User: The target is a DUF2147 domain-containing protein from a Pseudomonadota bacterium.

Target sequence: MHMLGRFVAVTALFVGLHGVTAAQHGHPLVGTWSGYWGPNDEERNRVLLLLEYDGERIGGIINPGPNPVPITNASLDAPTWTVVLEGSREDSDGNTIEYRIEGRIENVTSPSERSISGEWVQGDVVGDFSVTLN

Starting nanobody, numbered sequentially along the chain: EVQLVESGGGLVQPGGSLRLSCAASGRFDEVSMDGWFRQAPGKGRELVASIFTRSGRIYYPDSVEGRFTISRDNAKRMVYLQMNSLRAEDTAVYYCAAFDSRSDPNSKEYWGQGTQVTVSS

The two are predicted to dock like this:
């Protein structure tokens, strides 16, 4: 953690608390991310993440295909650049399908190369995902 | 709660234009994003335009970029999709959608009934 001018980064060692979460160029998660997800190498599905920051929390949708999922929880841990996105939707039979995506942002200072990859969980299915910022 | 009603679909020749409208009730402070989706026969539903209600940030997939324009009129409670330079591949049922991504145990997504757009010579 480092300080700029007044403060961009913050004191101490670190990592947990301290309120250094935003870069000079806006919130790192904001924007449109595209890529793929799936439970194995043979089942790869396109995914879009449409993310926006309202000054308090990250919201938007997880779009794993034909049925977009509204985000109900989102977090970014700046010391580790760990992202968690959660949402749920109901299928046509009324069953709740819960989504949890946990990954790490890479290349956070370079929007043209910024990516997130990690684990993806949908109901009982566990897999992986990788998306890049458009 | 939000209700959405689409209108403006129809039959049009390639190269033509249509403007879809989506009238919304009750959605203002609870909706964080509006979108238009389409579903062609035998395919899944595809996002074709979205707009975040606070920032105004807009997204289009490459397949419609430069031809489609989403807009929002807060005073009239309307969301529009202007579709220009239409192609046969744009034939689909088009749906208006609204999303509330804040934590709320009630509904998080709302959909209209759909309006058919057919592009054929």
């Amino acid at each position: 953690m480092h300080m700029l001018g007044r403060f961009v980064a913050v004191t101490a060692l670190f990592v947990g608390l301290h309120g250094v979460t935003a870069a000079q160029h806006g919130h790192p998660l904001v924007g449109t991310w595209s890529g793929y997800w799936g439970p194995n190498d043979e089942e790869r599905n396109r995914v879009l993440l449409l993310l926006e920051y309202d000054g308090e929390r990250i919201g938007g949708i997880i779009n794993p295909g034909p049925n977009p999922v509204p985000i109900t929880n989102a977090s970014l841990d700046a010391p580790t650049w760990t992202v968690v996105l959660e949402g749920s939707r109901e299928d046509s039979d009324g069953n709740t399908i819960e989504y949890r995506i946990e990954g790490r942002i890479e290349n956070v200072t370079s929007p043209s190369e910024r990516s997130i990859s990690g684990e993806w969980v949908q109901g009982d299915v566990v897999g992986d995902f990788s998306v890049t910022l458009n | 709660e939000v209700q959405l009603v689409e209108s403006g679909g129809g039959l049009v020749q390639p190269g033509g234009s249509l403007r879809l409208s989506c009238a919304a009730s009750g959605r203002f402070d609870e909706v964080s994003m509006d979108g238009w989706f389409r579903q062609a026969p035998g395919k899944g539903r595809e996002l074709v335009a979205s707009i975040f209600t606070r920032s105004g940030r807009i997204y289009y997939p490459d397949s419609v970029e430069g031809r489609f324009t989403i807009s929002r009129d807060n005073a009239k409670r309307m969301v529009y999709l202007q579709m220009n330079s239409l192609r046969a591949e744009d034939t689909a049922v088009y749906y208006c959608a609204a999303f509330d991504s804040r934590s709320d145990p009630n509904s998080k997504e709302y959909w209209g009934q759909g309006t058919q757009v057919t592009v054929s010579s």

Model: All structures and binding effects discussed here are computed predictions, not experimental measurements.

User: Should F52W+F99H be avoided in the binder?

Model: Yes, predicted binding drops sharply. In the starting design, binder F52 in CDR2 rests against target L50, L51, E52 and G60, and F99 in CDR3 meets target I61 and P68. The candidate has no reliable pose. Extra bulk at 52 or added polarity at 99 could be responsible.

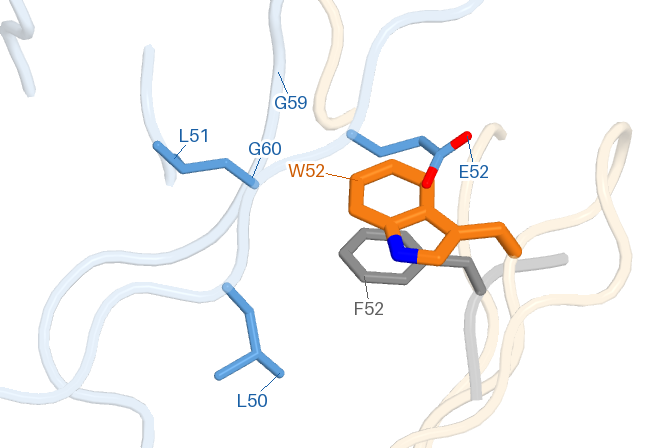
F52W beside target L50, L51, E52, G59 and G60, with the old side chain gray, the new one orange and target residues blue. Here and below, any dashes link polar atoms that lie close in one sampled model; the description keeps to bonds found in a majority of the models.

User: What about F99L? Worth it?

Model: Not for binding; little change is expected. Leucine keeps the contact with target I61 and trades P68 for P70, while binder S103 gains hydrogen bonds to target R57 and I58. An aromatic ring seems dispensable on this hydrophobic patch. The starting sequence remains the working design.

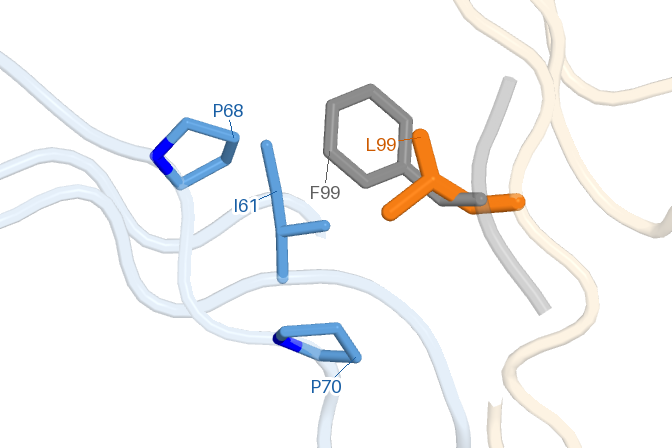
F99L with target I61, P68 and P70.

User: Does D34N+K108F weaken or strengthen binding?

Model: It weakens predicted binding greatly. Binder D34 in CDR1 has no steady target contact, while K108 in CDR3 lies against target P70 and T72. The candidate cannot be placed with confidence, so the contacts do not reveal which substitution does the damage.

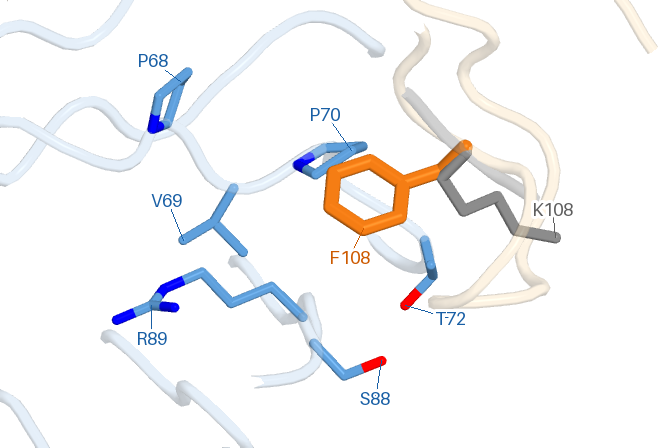
K108F laid onto the working design's pose, with target P68, V69, P70, T72, S88 and R89.

User: Should R57H+F99A be avoided?

Model: Yes, modelled binding falls steeply, and no dependable pose emerges. Binder R57 in CDR2 forms a salt bridge with target E52, which a shorter, mostly neutral histidine is unlikely to keep. Alanine at 99 also removes most of the side chain covering target I61 and P68. Either loss could matter.

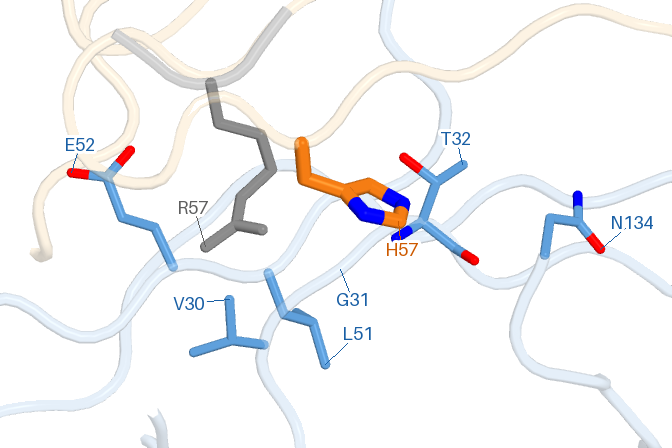
Binder R57H with target V30, G31, T32, L51, E52 and N134.

User: Is D100P+N106S worth making?

Model: Probably, yes. A gain in binding is predicted, and this becomes the working design. Neither CDR3 position touches the target steadily before or after, so their contacts do not explain it. The pose shifts, and proline may restrict the loop to a useful shape, but neither substitution can be credited alone.

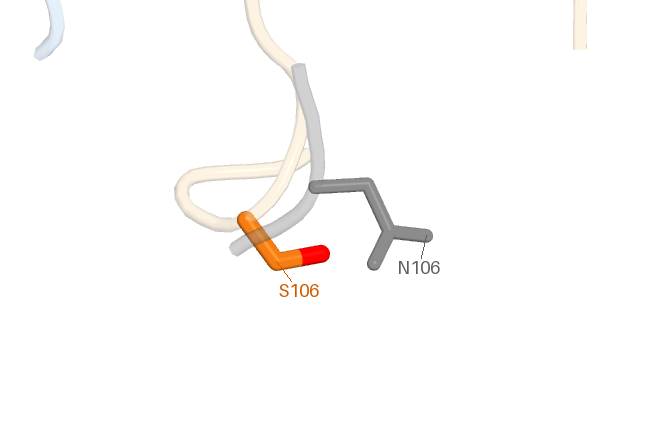
N106S, with no target residue near enough to draw.

User: Does F99I weaken or strengthen binding to the target?

Model: It weakens it severely in the prediction. Binder F99 sits against target I61 and P68, whereas the isoleucine candidate has no trustworthy pose. Leucine is tolerated in the starting design, so shape may matter as well as hydrophobicity: isoleucine branches closer to the backbone and may fit poorly.

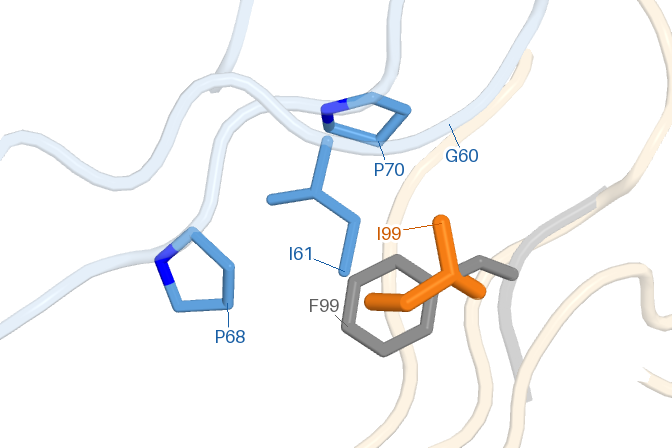
F99I with target G60, I61, P68 and P70.

User: Should I avoid E109D?

Model: Yes, a large loss of binding is predicted. Binder E109 in CDR3 leans on target P70, and with aspartate the pose becomes uncertain. The charge is unchanged, which suggests that glutamate's extra methylene matters, either for reaching the proline or for shaping the loop.

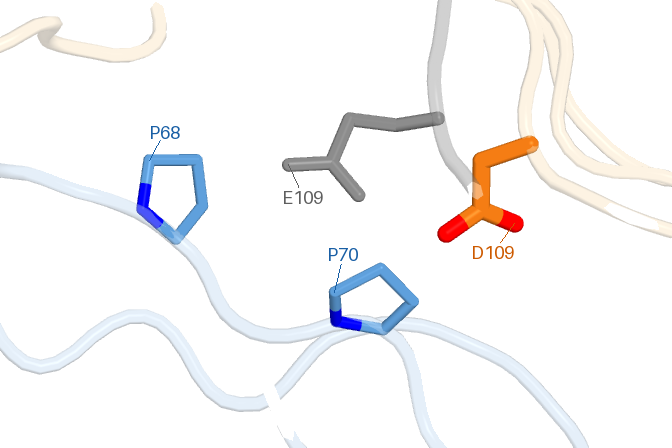
E109D with target P68 and P70.

User: How about Y59K+R102L for the binder? Worth it?

Model: Probably not; binding is predicted to fall a long way. Binder Y59 in CDR2 covers target T32, L48 and L50, and R102 in CDR3 touches target T72. No convincing pose remains. Lysine would plausibly suit the two target leucines less well than an aromatic ring does, though R102L may contribute too.

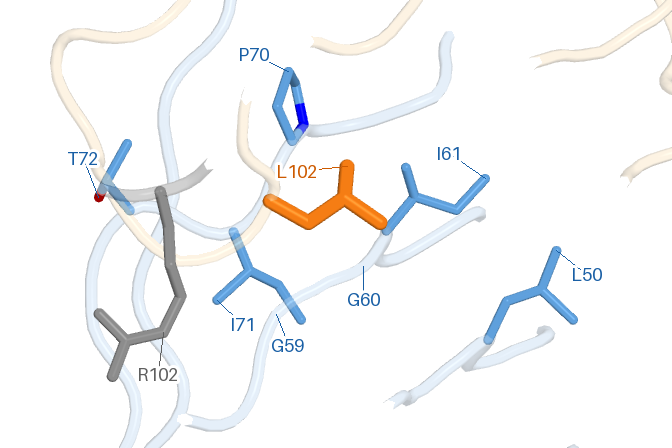
R102L laid onto the working design's pose, with target L50, G59, G60, I61, P70, I71 and T72.

User: Does S101F weaken or strengthen binding?

Model: It strengthens predicted binding greatly, and joins D100P+N106S in the working design. Binder S101 in CDR3 only grazes target D54, whereas phenylalanine lies across target E52, Y53, D54, R57 and G59. The broad ring probably covers surface that serine cannot reach.

The pose also shifts. Binder S32 gains contact with target G59 and a hydrogen bond to the G60 backbone, and framework R45 forms a backbone hydrogen bond with target N67. Binder F52 loses target G60, and binder R54 loses a hydrogen bond to the target D54 backbone.

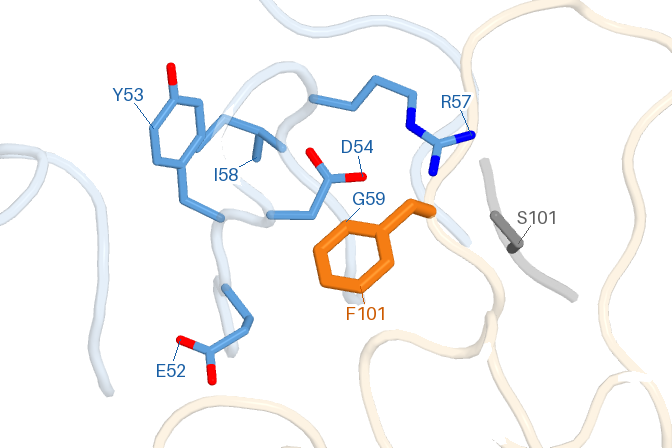
S101F with target E52, Y53, D54, R57, I58 and G59.

User: Should R54E+R102Y be avoided?

Model: Yes, computed binding drops heavily. Glutamate at 54 in CDR2 keeps arginine's contacts with target E52 and D54, and tyrosine at 102 adds target P70 and I71 to T72. However, binder S32 and R45 lose their hydrogen bonds to target G60 and N67. A negative charge beside two target acids may be unfavorable, or the tyrosine may disturb the fit.

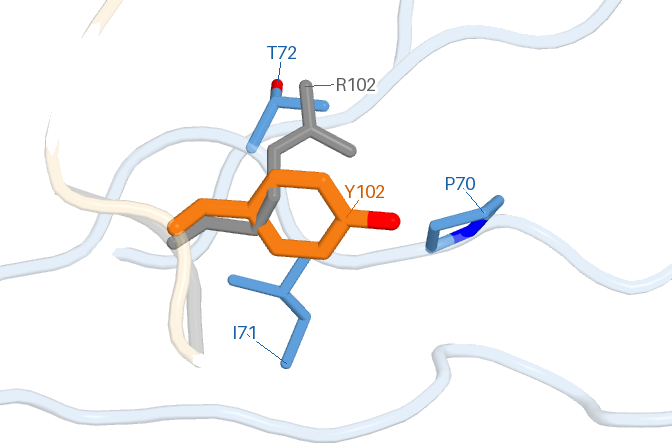
R102Y with target P70, I71 and T72.

User: Would D34N+R54K be worth it?

Model: Probably not; much weaker binding is expected. Binder position 34 still has no steady contact, while lysine at 54 touches target D54 but loses the packing and backbone hydrogen bond with E52. The pose moves, costing binder S32 its contacts and R45 its backbone pairing with target N67. This candidate alone cannot separate the two substitutions.

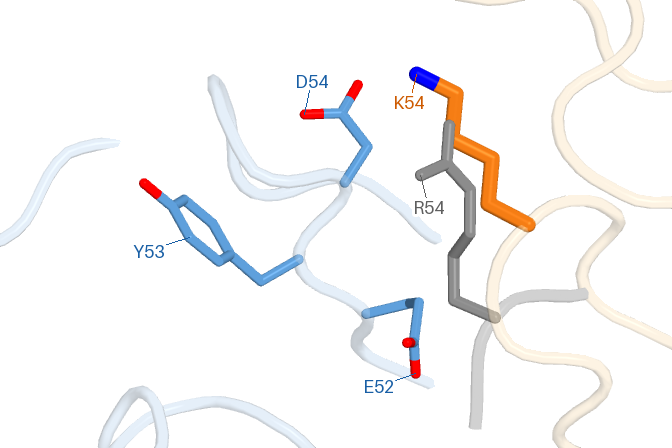
R54K with target E52, Y53 and D54.

User: Does M33W+R54D weaken or strengthen binding?

Model: It weakens modelled binding drastically, leaving no reliable pose. Binder M33 in CDR1 nestles against target L50 and I61, where a rigid tryptophan may be too large. Aspartate at 54 would also put an acid where arginine meets target E52 and D54. Either explanation is plausible.

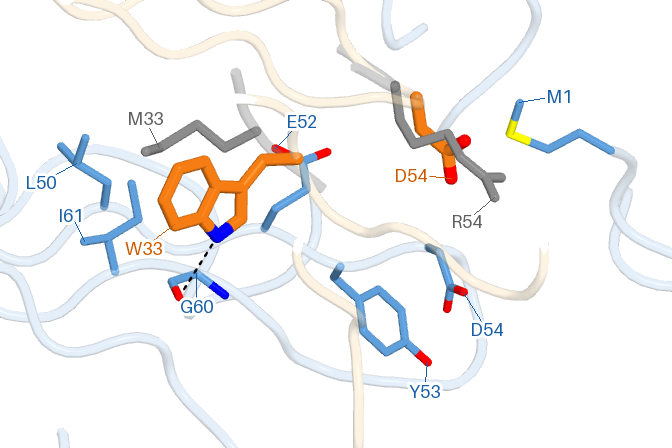
M33W+R54D with target M1, L50, E52, Y53, D54, G60 and I61.

User: Is F101K+R102Y one to avoid?

Model: Yes, predicted binding is far weaker. Lysine at 101 touches only target D54 and hydrogen bonds to its backbone, giving up the ring's broad coverage. Binder position 102 moves from target T72 to G59. In the shifted pose, binder L47 gains target P64, but S32 and R45 lose contacts. Losing the ring may hurt, although R102Y could share the blame.

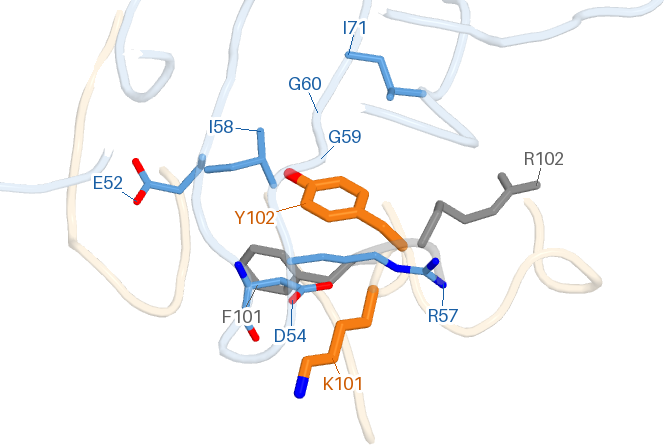
F101K+R102Y with target E52, D54, R57, I58, G59, G60 and I71.

User: And P100T, is that worth it?

Model: Probably not; a steep fall in binding is predicted. Binder P100 only brushes target G59 and G60, and threonine makes no steady contact. As the pose shifts, binder S32 loses target G59 and G60, F101 gains G60, and the R45 backbone switches from target N67 to P66. Proline therefore seems to act indirectly, probably by holding CDR3 in shape.

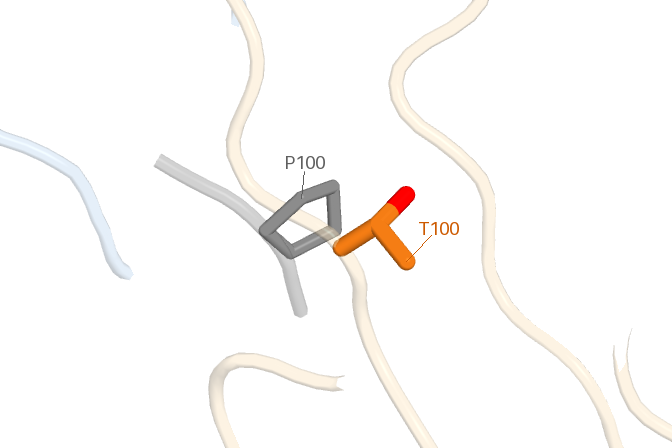
P100T, with no target residue close enough to show.

User: Does R54H+F101Y weaken or strengthen binding?

Model: Neither; predicted binding is about level, and the working design stays. Histidine retains the backbone hydrogen bond to target E52 and the packing against E52 and D54. Tyrosine keeps phenylalanine's partners and adds target I58, suggesting that either ring suits this site.

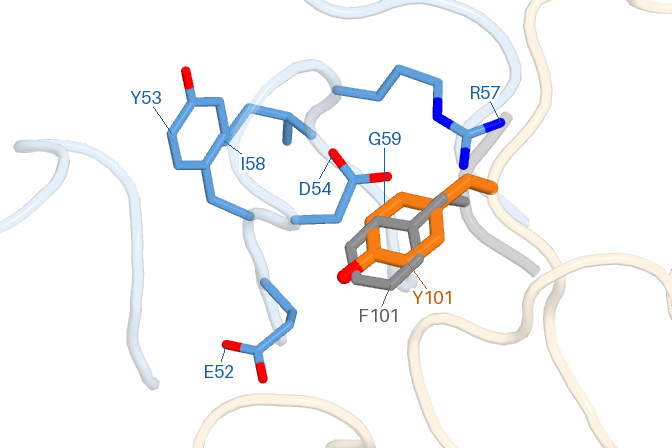
F101Y with target E52, Y53, D54, R57, I58 and G59.

User: Should R54K on its own be avoided?

Model: Not necessarily; it is predicted to be neutral, though it is not carried forward. Lysine preserves the positive charge and arginine's contacts with target E52 and D54. This points to D34N, alone or in combination, as the problem in D34N+R54K, perhaps through an effect on the binder's own structure.

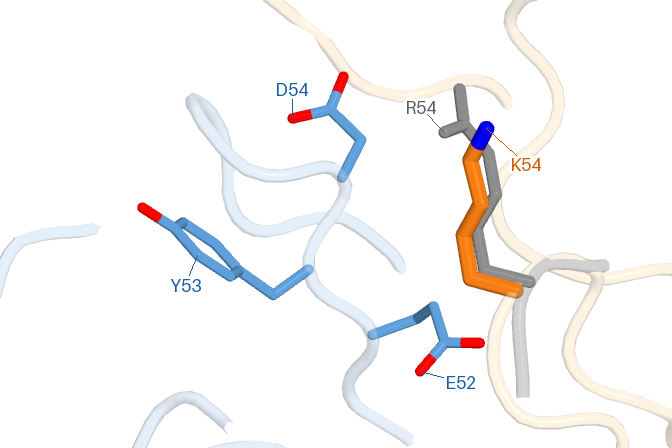
R54K beside target E52, Y53 and D54.

User: What about R57V in the binder? Worth it?

Model: Probably not; binding is predicted to fall. In the working design, binder R57 no longer bridges to target E52 and only skims V30 and G31. Valine makes no steady contact. Binder R54 gains a hydrogen bond to the target D54 backbone, but binder Y59 loses target L50, so arginine may help position its CDR2 neighbors.

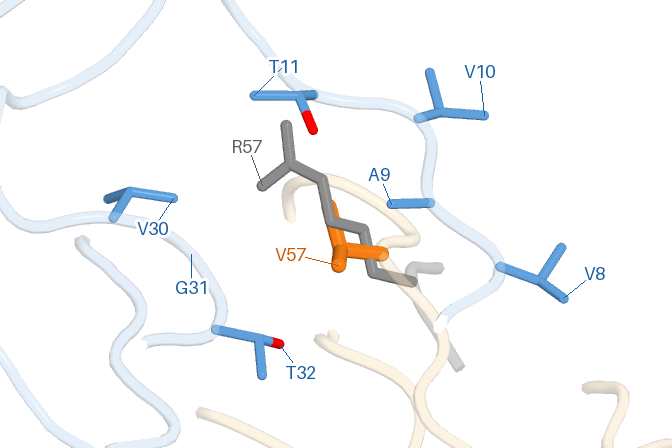
Binder R57V with target V8, A9, V10, T11, V30, G31 and T32.

User: Which candidate ranks best overall?

Model: The one carrying D100P+S101F+N106S. It is predicted to bind far better than the start, with a confidently modelled interface.

Its sequence: EVQLVESGGGLVQPGGSLRLSCAASGRFDEVSMDGWFRQAPGKGRELVASIFTRSGRIYYPDSVEGRFTISRDNAKRMVYLQMNSLRAEDTAVYYCAAFPFRSDPSSKEYWGQGTQVTVSS

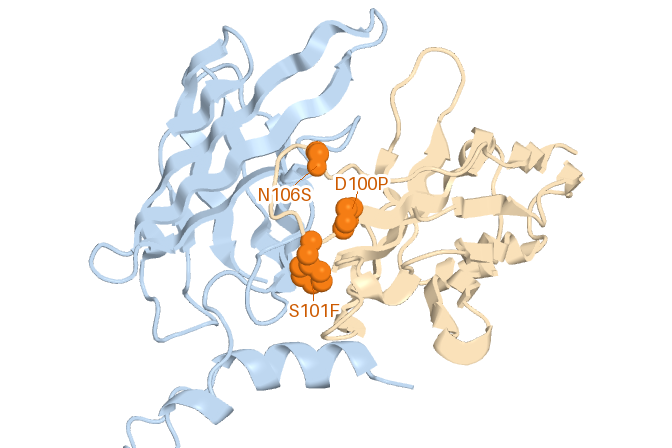
The whole final complex, with the target pale blue, the binder pale orange and side chains that differ from the start as orange spheres.

User: What does this target want from a binder?

Model: The predictions favor an aromatic ring at binder 101, phenylalanine or probably tyrosine, lying across target E52, Y53, D54, R57 and G59, with proline at 100 apparently setting up the loop. Binder M33, F52, Y59 and F99 cover the hydrophobic surface around target L48, L50 and I61. Framework F37 and W111 meet target P68, and binder E109 reaches target P70. Hydrogen bonds link binder S32 to target G60, binder R45 to target N67, and binder R54 and S55 to target E52.

Position 54 accepts arginine, lysine and apparently histidine, and 99 accepts leucine, at least in the starting design. The predictions argue against F99I, P100T, E109D and, less strongly, R57V. Acids at 54, D34N, R102Y and tryptophan at 33 or 52 also look unfavorable, although each appears only alongside another substitution.